# Designing a nanobody against a pyrophosphokinase

The target is 2-amino-4-hydroxy-6-hydroxymethyldihydropteridine pyrophosphokinase from an unclassified Candidatus Omnitrophota organism.

Target sequence, possibly a single domain: MPVCYLGIGSNLGKREKNIKEAIKRINALEETKVIAASGLIETEPIGGPAGQPLFLNGALKIKTKLNAAELLKRLKKIEQELGRVKAARFAARVIDLDILFYGNKIIKRKNLKVPHPRVFMREFVLRPLSELL

Starting nanobody, numbered sequentially along the chain: QVQLVESGGGLVQAGGSLRLSCAASGYTIDYALVGWFRQAPGKEREGVAAMTVRTDRTLYADSVKGRFTISRDKGKNTVYLQMDSLKPEDTATYYCAAIRPLSEERLELQWGQGTQVTVSS

Modelled complex:
Amino acid sequence: MPVCYLGIGSNLGKREKNIKEAIKRINALEETKVIAASGLIETEPIGGPAGQPLFLNGALKIKTKLNAAELLKRLKKIEQELGRVKAARFAARVIDLDILFYGNKIIKRKNLKVPHPRVFMREFVLRPLSELL
Amino acid sequence: QVQLVESGGGLVQAGGSLRLSCAASGYTIDYALVGWFRQAPGKEREGVAAMTVRTDRTLYADSVKGRFTISRDKGKNTVYLQMDSLKPEDTATYYCAAIRPLSEERLELQWGQGTQVTVSS
């Protein structure tokens, strides 16, 4: 049962509530359990435009028997369900979910790349993830 | 036990080149992700270059694209950062970092101690 690490973020609506709801839905997936969640960090908007929502970012440690492709499908469904409530007003994303690591596997497919190389390019990913390592 | 050790830093004139090395001491280790970070005094640490080890996929910060190249020696636990066309704004302490699997259930993030790069005008 591989341990997987996910990135989780929100920059629209009630950001903490969106994250907590996403965690609850991930934990309810078949053969899946959220083991730990990091603290959240807040990132200021790039370029400083007035009125833009700040991002909240965190990381999750999970165990799952879902394979990586099925896990991705289920995560994308959660994004759509939460984003559907808010998509009518804004760009689509109320919640972002990314697979950062899937056990110690290496996956390079057009829509699924694990390990996720942006882990080292984005401090708002690396810092929460490091709390769980 | 295992440590990451950077070398190759120093003082160089603008337009010059340096090659940083990051070596793992101890056993041969299968890293999932390696990269280079830098931190100038009074600034936040920033990612410079990253590489997925088994697939050799590379990413770079926009500020260094076309000037810096991350690479590795497949037979040794060594990662390199070739820095060309250096600018004074590249002055910083450079750190390597790596994520390695300890098991199917655990990952470890390792940092080096850093090496200073100073680019004079």

Every structure and binding effect here is a computed estimate, and none has been measured.

## The loops and the target's aromatic residues

What happens when Arg54→Asn and Thr55→Ala in CDR2 join Ile99→Asp in CDR3? The old side chains rest on the target's Ile106, Lys108 and Phe101/Phe120, respectively. Predicted binding is far weaker, and the nanobody cannot be placed reliably. A charge between two phenylalanines is a likely cost, though the edits cannot be separated.

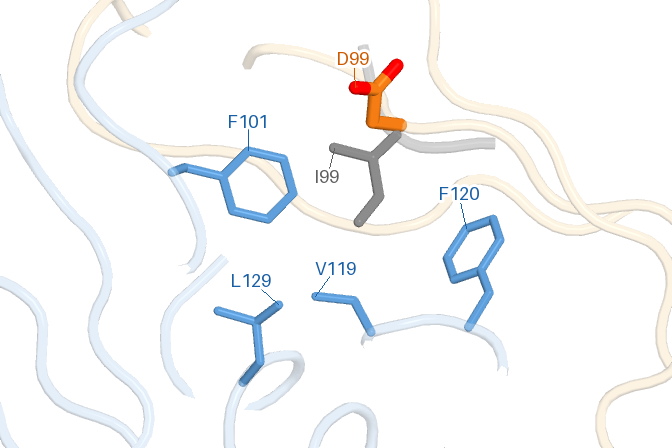
Ile99→Asp, overlaid on the earlier pose near target Phe101 and Phe120, with the old side chain gray, the new one orange and target residues blue. Each close-up shows one of several predicted models, with close polar atoms joined by dashes; some don't hold up in repeat predictions, and the text doesn't count them.

How does CDR3 take Ala98→Leu, Glu104→Tyr and Leu107→Ile? Ala98 grazes target Phe120, Glu104 brushes target Pro2, Val3, Gly103 and Asn104, and Leu107 nestles against target Tyr5, Phe101 and Leu133. This variant scores far below the starting design, with no trustworthy placement. Added bulk or the different branching of isoleucine may disturb the loop's fit.

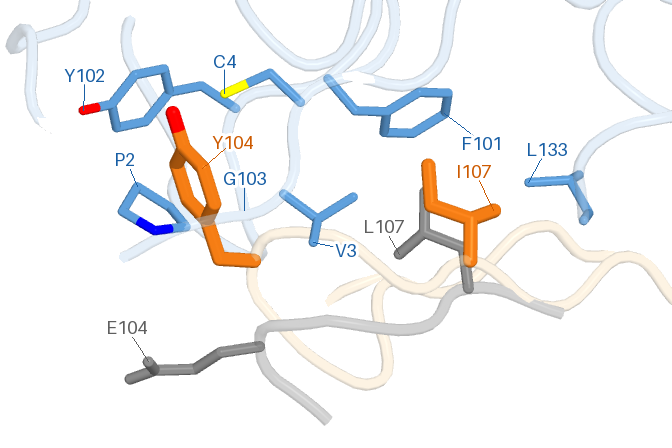
Leu107→Ile and Glu104→Tyr, overlaid on the earlier pose near target Val3, Phe101 and Leu133.

What about Ala50→Tyr, Ala98→Met and Glu104→Arg? Ala50, in CDR2, lies against target Phe120 and Met121, while the other two touch the target only lightly. The result is a large predicted loss, and the binding geometry is uncertain. Where alanine already reaches the target, a tyrosine ring may have no room.

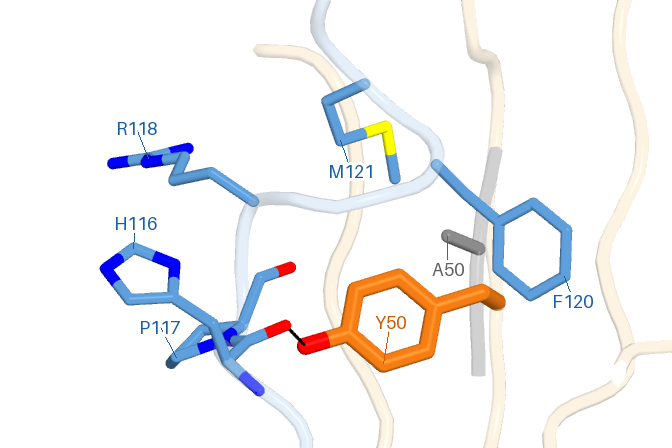
Ala50→Tyr beside target Phe120 and Met121.

What follows from Leu33→Val and Gly35→Tyr in CDR1, with Leu109→Glu in CDR3? Leu33 meets target Pro117, Val119 and Phe120, Gly35 skims Phe120, and Leu109 leans on the same ring. The set is predicted to be strongly deleterious and yields no dependable complex. Crowding from tyrosine and a charge beside the target's ring are both plausible causes.

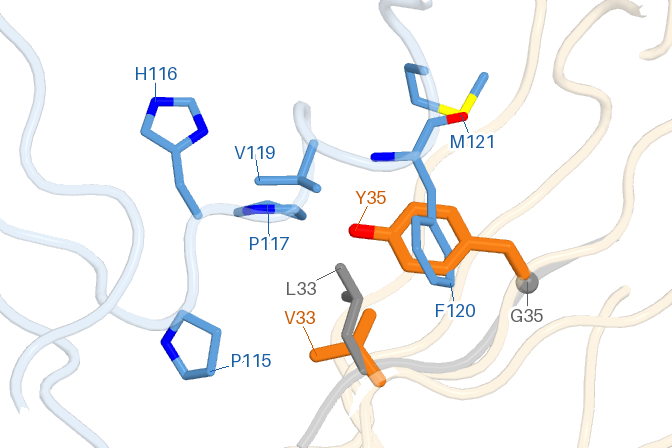
Leu33→Val and Gly35→Tyr, overlaid on the earlier pose near target Val119 and Phe120.

How do Thr55→Asn and Leu107→Trp fare? Thr55 touches target Lys108, and Leu107 occupies the patch formed by target Tyr5, Phe101 and Leu133. The pair comes out far behind in the prediction, without a convincing orientation, so the starting design remains the running best. Tryptophan suits aromatic surroundings chemically, but may be too large here.

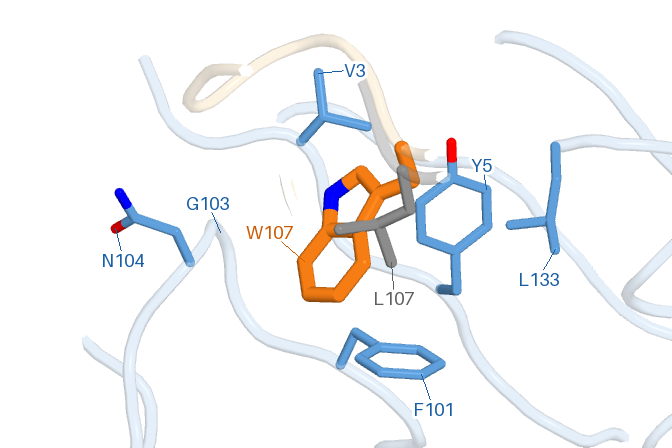
Leu107→Trp among target Tyr5, Phe101 and Leu133.

## The target's surface from Phe101 to Lys108

What does Pro101→Leu do alone? This CDR3 proline rests against target Asn104. Predicted binding is far stronger, and the variant becomes the running best. Leucine keeps that contact and also reaches target Phe101, although the binder's Thr52 leaves target Pro117. The longer side chain probably covers hydrophobic surface that proline cannot reach, and removing proline's ring may also let the backbone adjust.

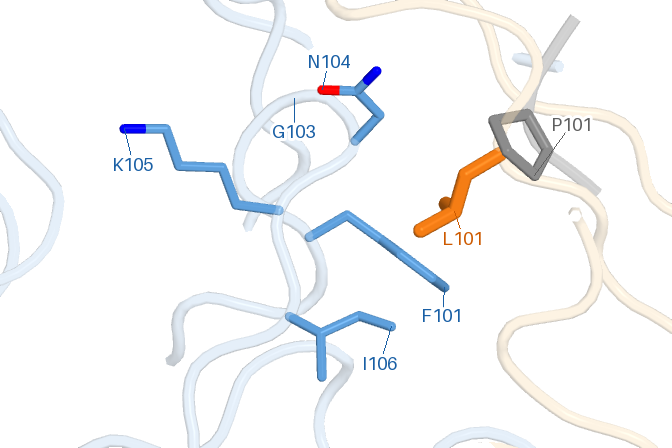
Pro101→Leu beside target Phe101 and Asn104.

What comes of adding Leu33→Val, Thr55→Ile and Arg57→Asp? Leu33 now contacts target Val119 and Phe120, and Thr55 meets target Lys108. Arg57 touches target Pro117 and sits near the like charge of target Lys113. The trio scores above the running best, and all three edits are carried forward.

Val33 contacts target Pro115 and Phe120, Ile55 moves to target Ile106, and Asp57 forms a salt bridge with target Lys108. The binder's Thr52 and Leu101 also reach Ile106, and its Ile99 reaches target Leu133, while its Leu109 leaves Phe120. Relieved repulsion and better coverage of Ile106 could both contribute.

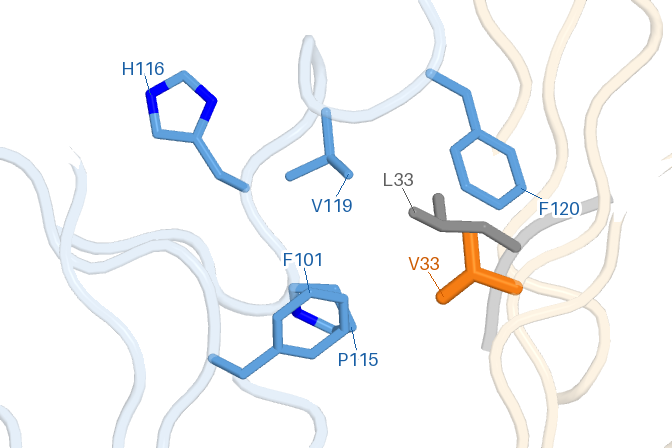
Leu33→Val near target Pro115, Val119 and Phe120.

## CDR1 and CDR3

Does it matter if Val34→Thr and Ala98→Arg make two positions more polar? Both old residues only graze target Phe120. Together the edits are predicted to be deleterious. The new side chains still just brush that ring, and the binder's Leu109 returns to it. However, the binder's Thr52 and Leu101 lose target Ile106, and its Ile99 loses target Leu133, which suggests an indirect shift of the loops.

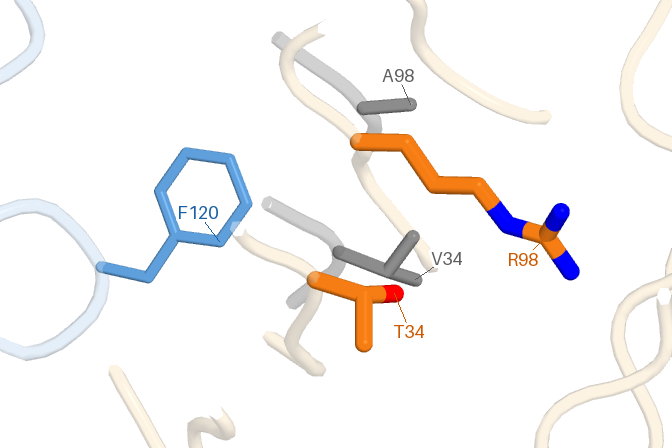
Val34→Thr and Ala98→Arg near target Phe120.

Where do Ser103→Lys and Leu107→Val lead? Ser103 lightly touches target Gly103 and Asn104, and Leu107 sits against target Tyr5, Phe101 and Leu133. Predicted binding is much weaker. Val107 keeps the same partners, and Lys103 skims Asn104. Nearby contacts rearrange: the binder's Leu102 gains a backbone hydrogen bond to Asn104, but its Glu104 loses target Met1 and Pro2, and its Ile99 loses Leu133. A shorter side chain at 107 may pull CDR3 out of position, though the lysine could also be responsible.

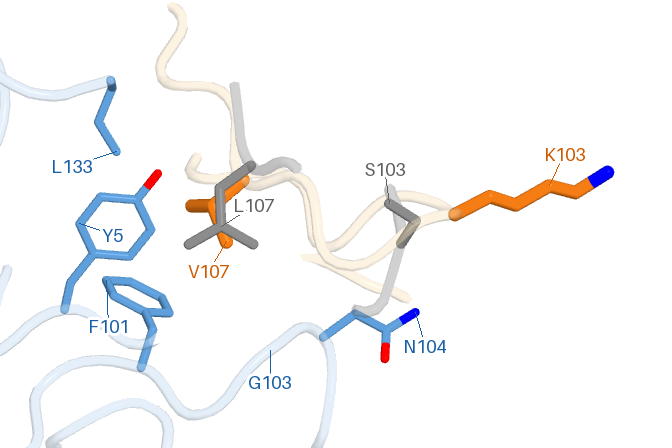
Leu107→Val and Ser103→Lys near target Tyr5, Phe101, Asn104 and Leu133.

What is the effect of Val33→Ala by itself? The valine contacts target Pro115 and Phe120. This trial gives a predicted loss. Alanine keeps only Phe120, and the binder again loses Thr52 and Leu101 contacts with target Ile106, along with Ile99's contact with target Leu133. Bulk at position 33 seems to both cover the target and support neighbouring loops.

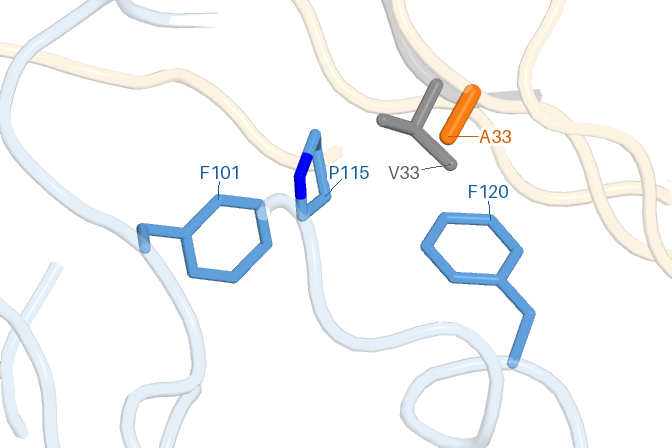
Val33→Ala near target Pro115 and Phe120.

And Val33→Leu, paired with Arg100→Leu? Val33 has the same partners as before, while Arg100 in CDR3 makes no lasting contact with the target. The pair comes out ahead in the prediction and becomes the running best. Leu33 spans target Pro115, Val119 and Phe120, and the binder's Leu109 regains Phe120. Leu100 stays clear of the target. Fuller packing at 33 fits the alanine result, but an indirect benefit from position 100 remains possible.

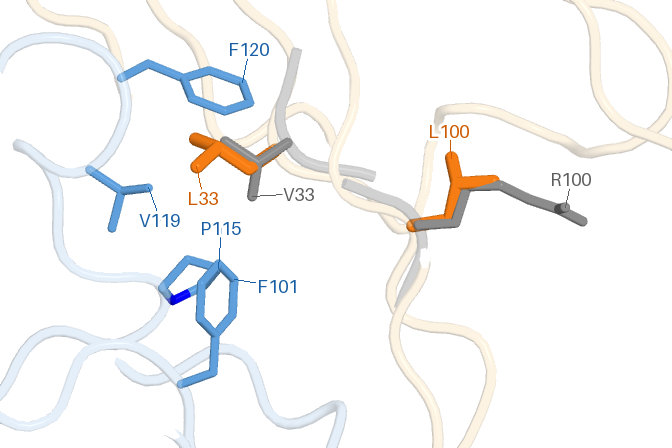
Val33→Leu and Arg100→Leu, shown with target Pro115, Val119 and Phe120.

## The rim of the interface

How does the rim respond to Tyr31→Asn, Asp56→Gly and Asp57→Glu? Tyr31 in CDR1 brushes target Ile106, Asp56 has no regular partner, and Asp57 pairs with target Lys108. The set is predicted to be neutral and is not kept. Glu57 bridges to both Lys108 and target Lys113, Asn31 and Gly56 stay off the target, and the binder's Ala97 loses target Phe120. Exposed salt bridges compete with water, so the added one may be worth little.

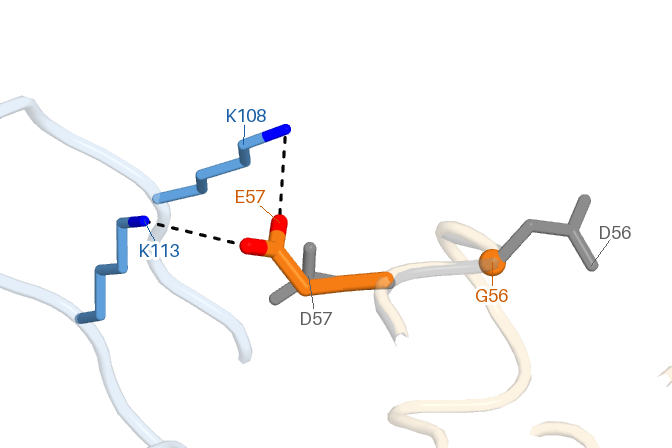
Asp57→Glu and Asp56→Gly near target Lys108 and Lys113.

What if Asp57→Glu comes with just Tyr31→Ser? The starting points are again the bridge to target Lys108 and the light touch on target Ile106. Predicted binding is essentially unchanged, and the running best stays. Glu57 again reaches both target lysines, and Ser31 grazes Ile106. Neither the tyrosine ring nor the length of the acid appears to matter much.

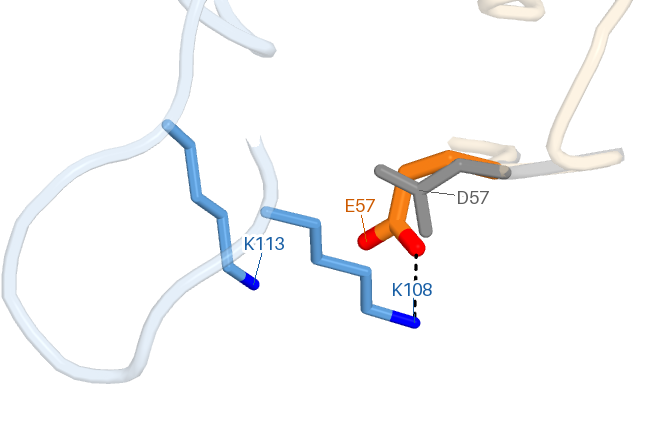
Asp57→Glu beside target Lys108 and Lys113.

What does Leu102→Met change? This CDR3 leucine only skims target Asn104. The variant scores level with the running best and is set aside. Methionine makes the same slight contact, so the target probably has little way to distinguish them.

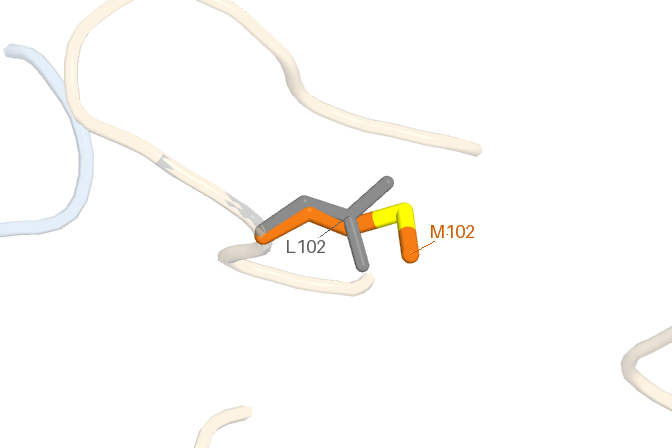
Leu102→Met, with no target residue close enough to be drawn.

How about Val34→Ile with Ser103→Ala? Val34 grazes target Phe120, and Ser103 brushes target Gly103 and Asn104. The pair scores below the running best. Ile34 and Ala103 remain marginal contacts, but CDR3 shifts. The binder's Glu104 loses target Pro2 and its backbone pairing with target Val3, while the binder's Glu105 takes up Pro2 and a hydrogen bond to Val3's backbone. Both substitutions tried at 103 accompany such rearrangements, so serine may help shape the loop.

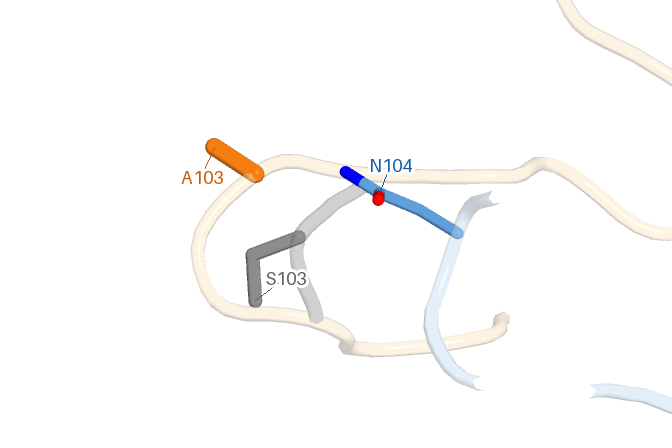
Ser103→Ala beside target Asn104.

What happens with Thr52→Val and Asp57→Ser in CDR2? Thr52 lies against target Ile106, and Asp57 holds the salt bridge to target Lys108. The prediction shows neither gain nor loss, and the edits are not carried forward. Val52 keeps Ile106 and adds target Pro115, while Ser57 only grazes Lys108. Either the added packing offsets the missing bridge, or the bridge contributes little.

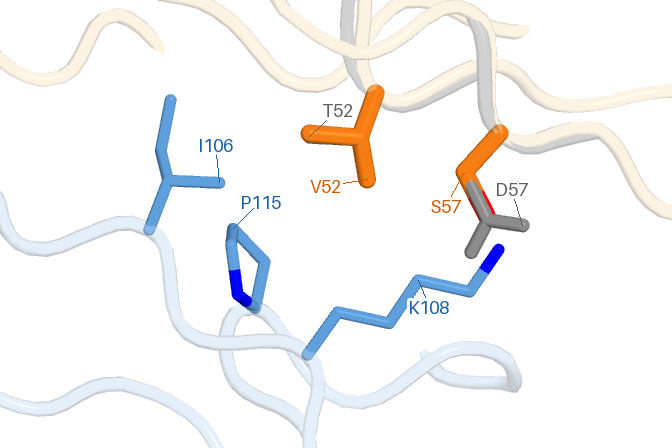
Thr52→Val and Asp57→Ser near target Ile106, Lys108 and Pro115.

## The centre of the interface

What do the all-hydrophobic edits Leu33→Ala, Ile99→Leu and Leu109→Val do? All three old residues contact target Phe120. Leu33 also covers target Pro115 and Val119, and Ile99 touches target Phe101 and Leu133. A large predicted loss follows.

Ala33 hardly reaches Phe120, Leu99 trades Leu133 for Pro115, and Val109 picks up Leu133. The binder gains contacts with target Met121 and Glu123, but its Thr52 and Ile55 leave target Ile106, and its Leu101 leaves Phe101. Alanine at 33 was already unfavourable alone, and the other edits may compound a shift in packing.

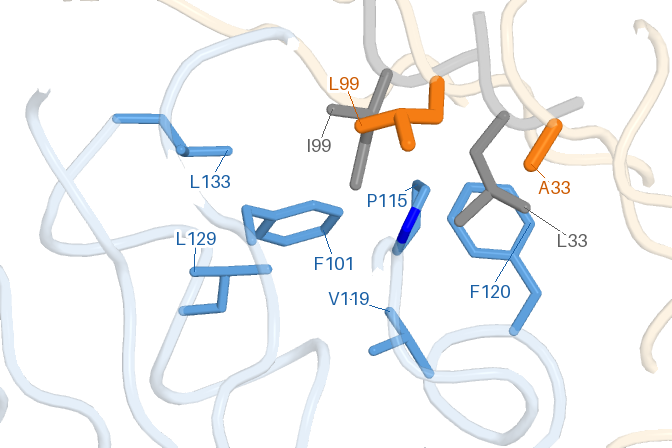
Ile99→Leu and Leu33→Ala among target Phe101, Pro115, Phe120 and Leu133.

And if Ile99→Leu is combined with Gly35→Ser? Ile99 contacts target Phe101, Phe120 and Leu133, while Gly35 just skims Phe120. This variant comes out far behind in the prediction. Ser35 touches Phe120 and hydrogen-bonds to its backbone, but Leu99 misses Leu133. The binder's Leu33, Ala50 and Leu101 lose target Val119, Phe120 and Pro115, respectively. Serine may crowd the ring, or leucine may fit less well than isoleucine, and a new hydrogen bond does not make up the difference.

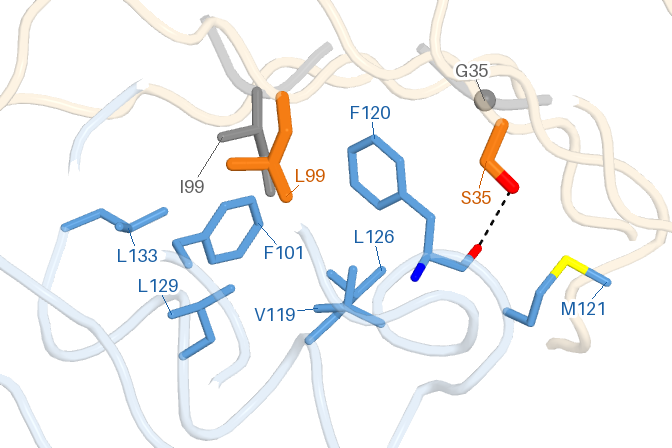
Ile99→Leu and Gly35→Ser near target Phe101, Phe120 and Leu133.

## What this target wants

The overall best design carries Thr55→Ile, Arg57→Asp, Arg100→Leu and Pro101→Leu, with position 33 back at leucine. Its predicted binding is far stronger than the start's, and its interface is modelled with confidence.

Final sequence: QVQLVESGGGLVQAGGSLRLSCAASGYTIDYALVGWFRQAPGKEREGVAAMTVRIDDTLYADSVKGRFTISRDKGKNTVYLQMDSLKPEDTATYYCAAILLLSEERLELQWGQGTQVTVSS

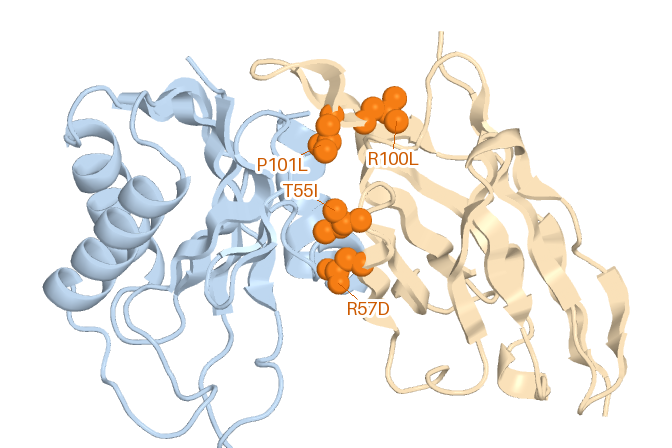
The final complex, with the target pale blue, the binder pale orange and side chains that differ from the start as orange spheres.

The predictions favor close hydrophobic coverage of target Phe120 and Phe101. The binder's Leu33, Phe37, Ala50, Ala97, Ile99 and Leu109 surround Phe120, while its Leu107 meets target Tyr5, Phe101 and Leu133. The clearest single gain is leucine at binder position 101, which ends up spanning target Phe101, Asn104, Ile106 and Pro115. Binder position 33 also favors a substantial aliphatic side chain over alanine.

At the rim, the predictions favor the binder's Ile55 near target Ile106 together with Asp57 near the target's lysines, though neither was tested alone. Glutamate or serine at 57 is tolerated in the combinations tried, as are changes at binder positions 31, 52, 56 and 102. The binder's unedited Arg45 pairs with target Glu123, and its Trp111 covers target Leu126.

The predictions argue against enlarging the binder's Gly35, Ala50 or Ala98, putting charge beside target Phe120, or replacing the binder's Val34, Ile99, Ser103 or Leu107. These warnings all come from combined edits, so individual blame is uncertain. Overall, the favored designs keep the shape of the hydrophobic centre and extend its coverage toward target Phe101 and Ile106.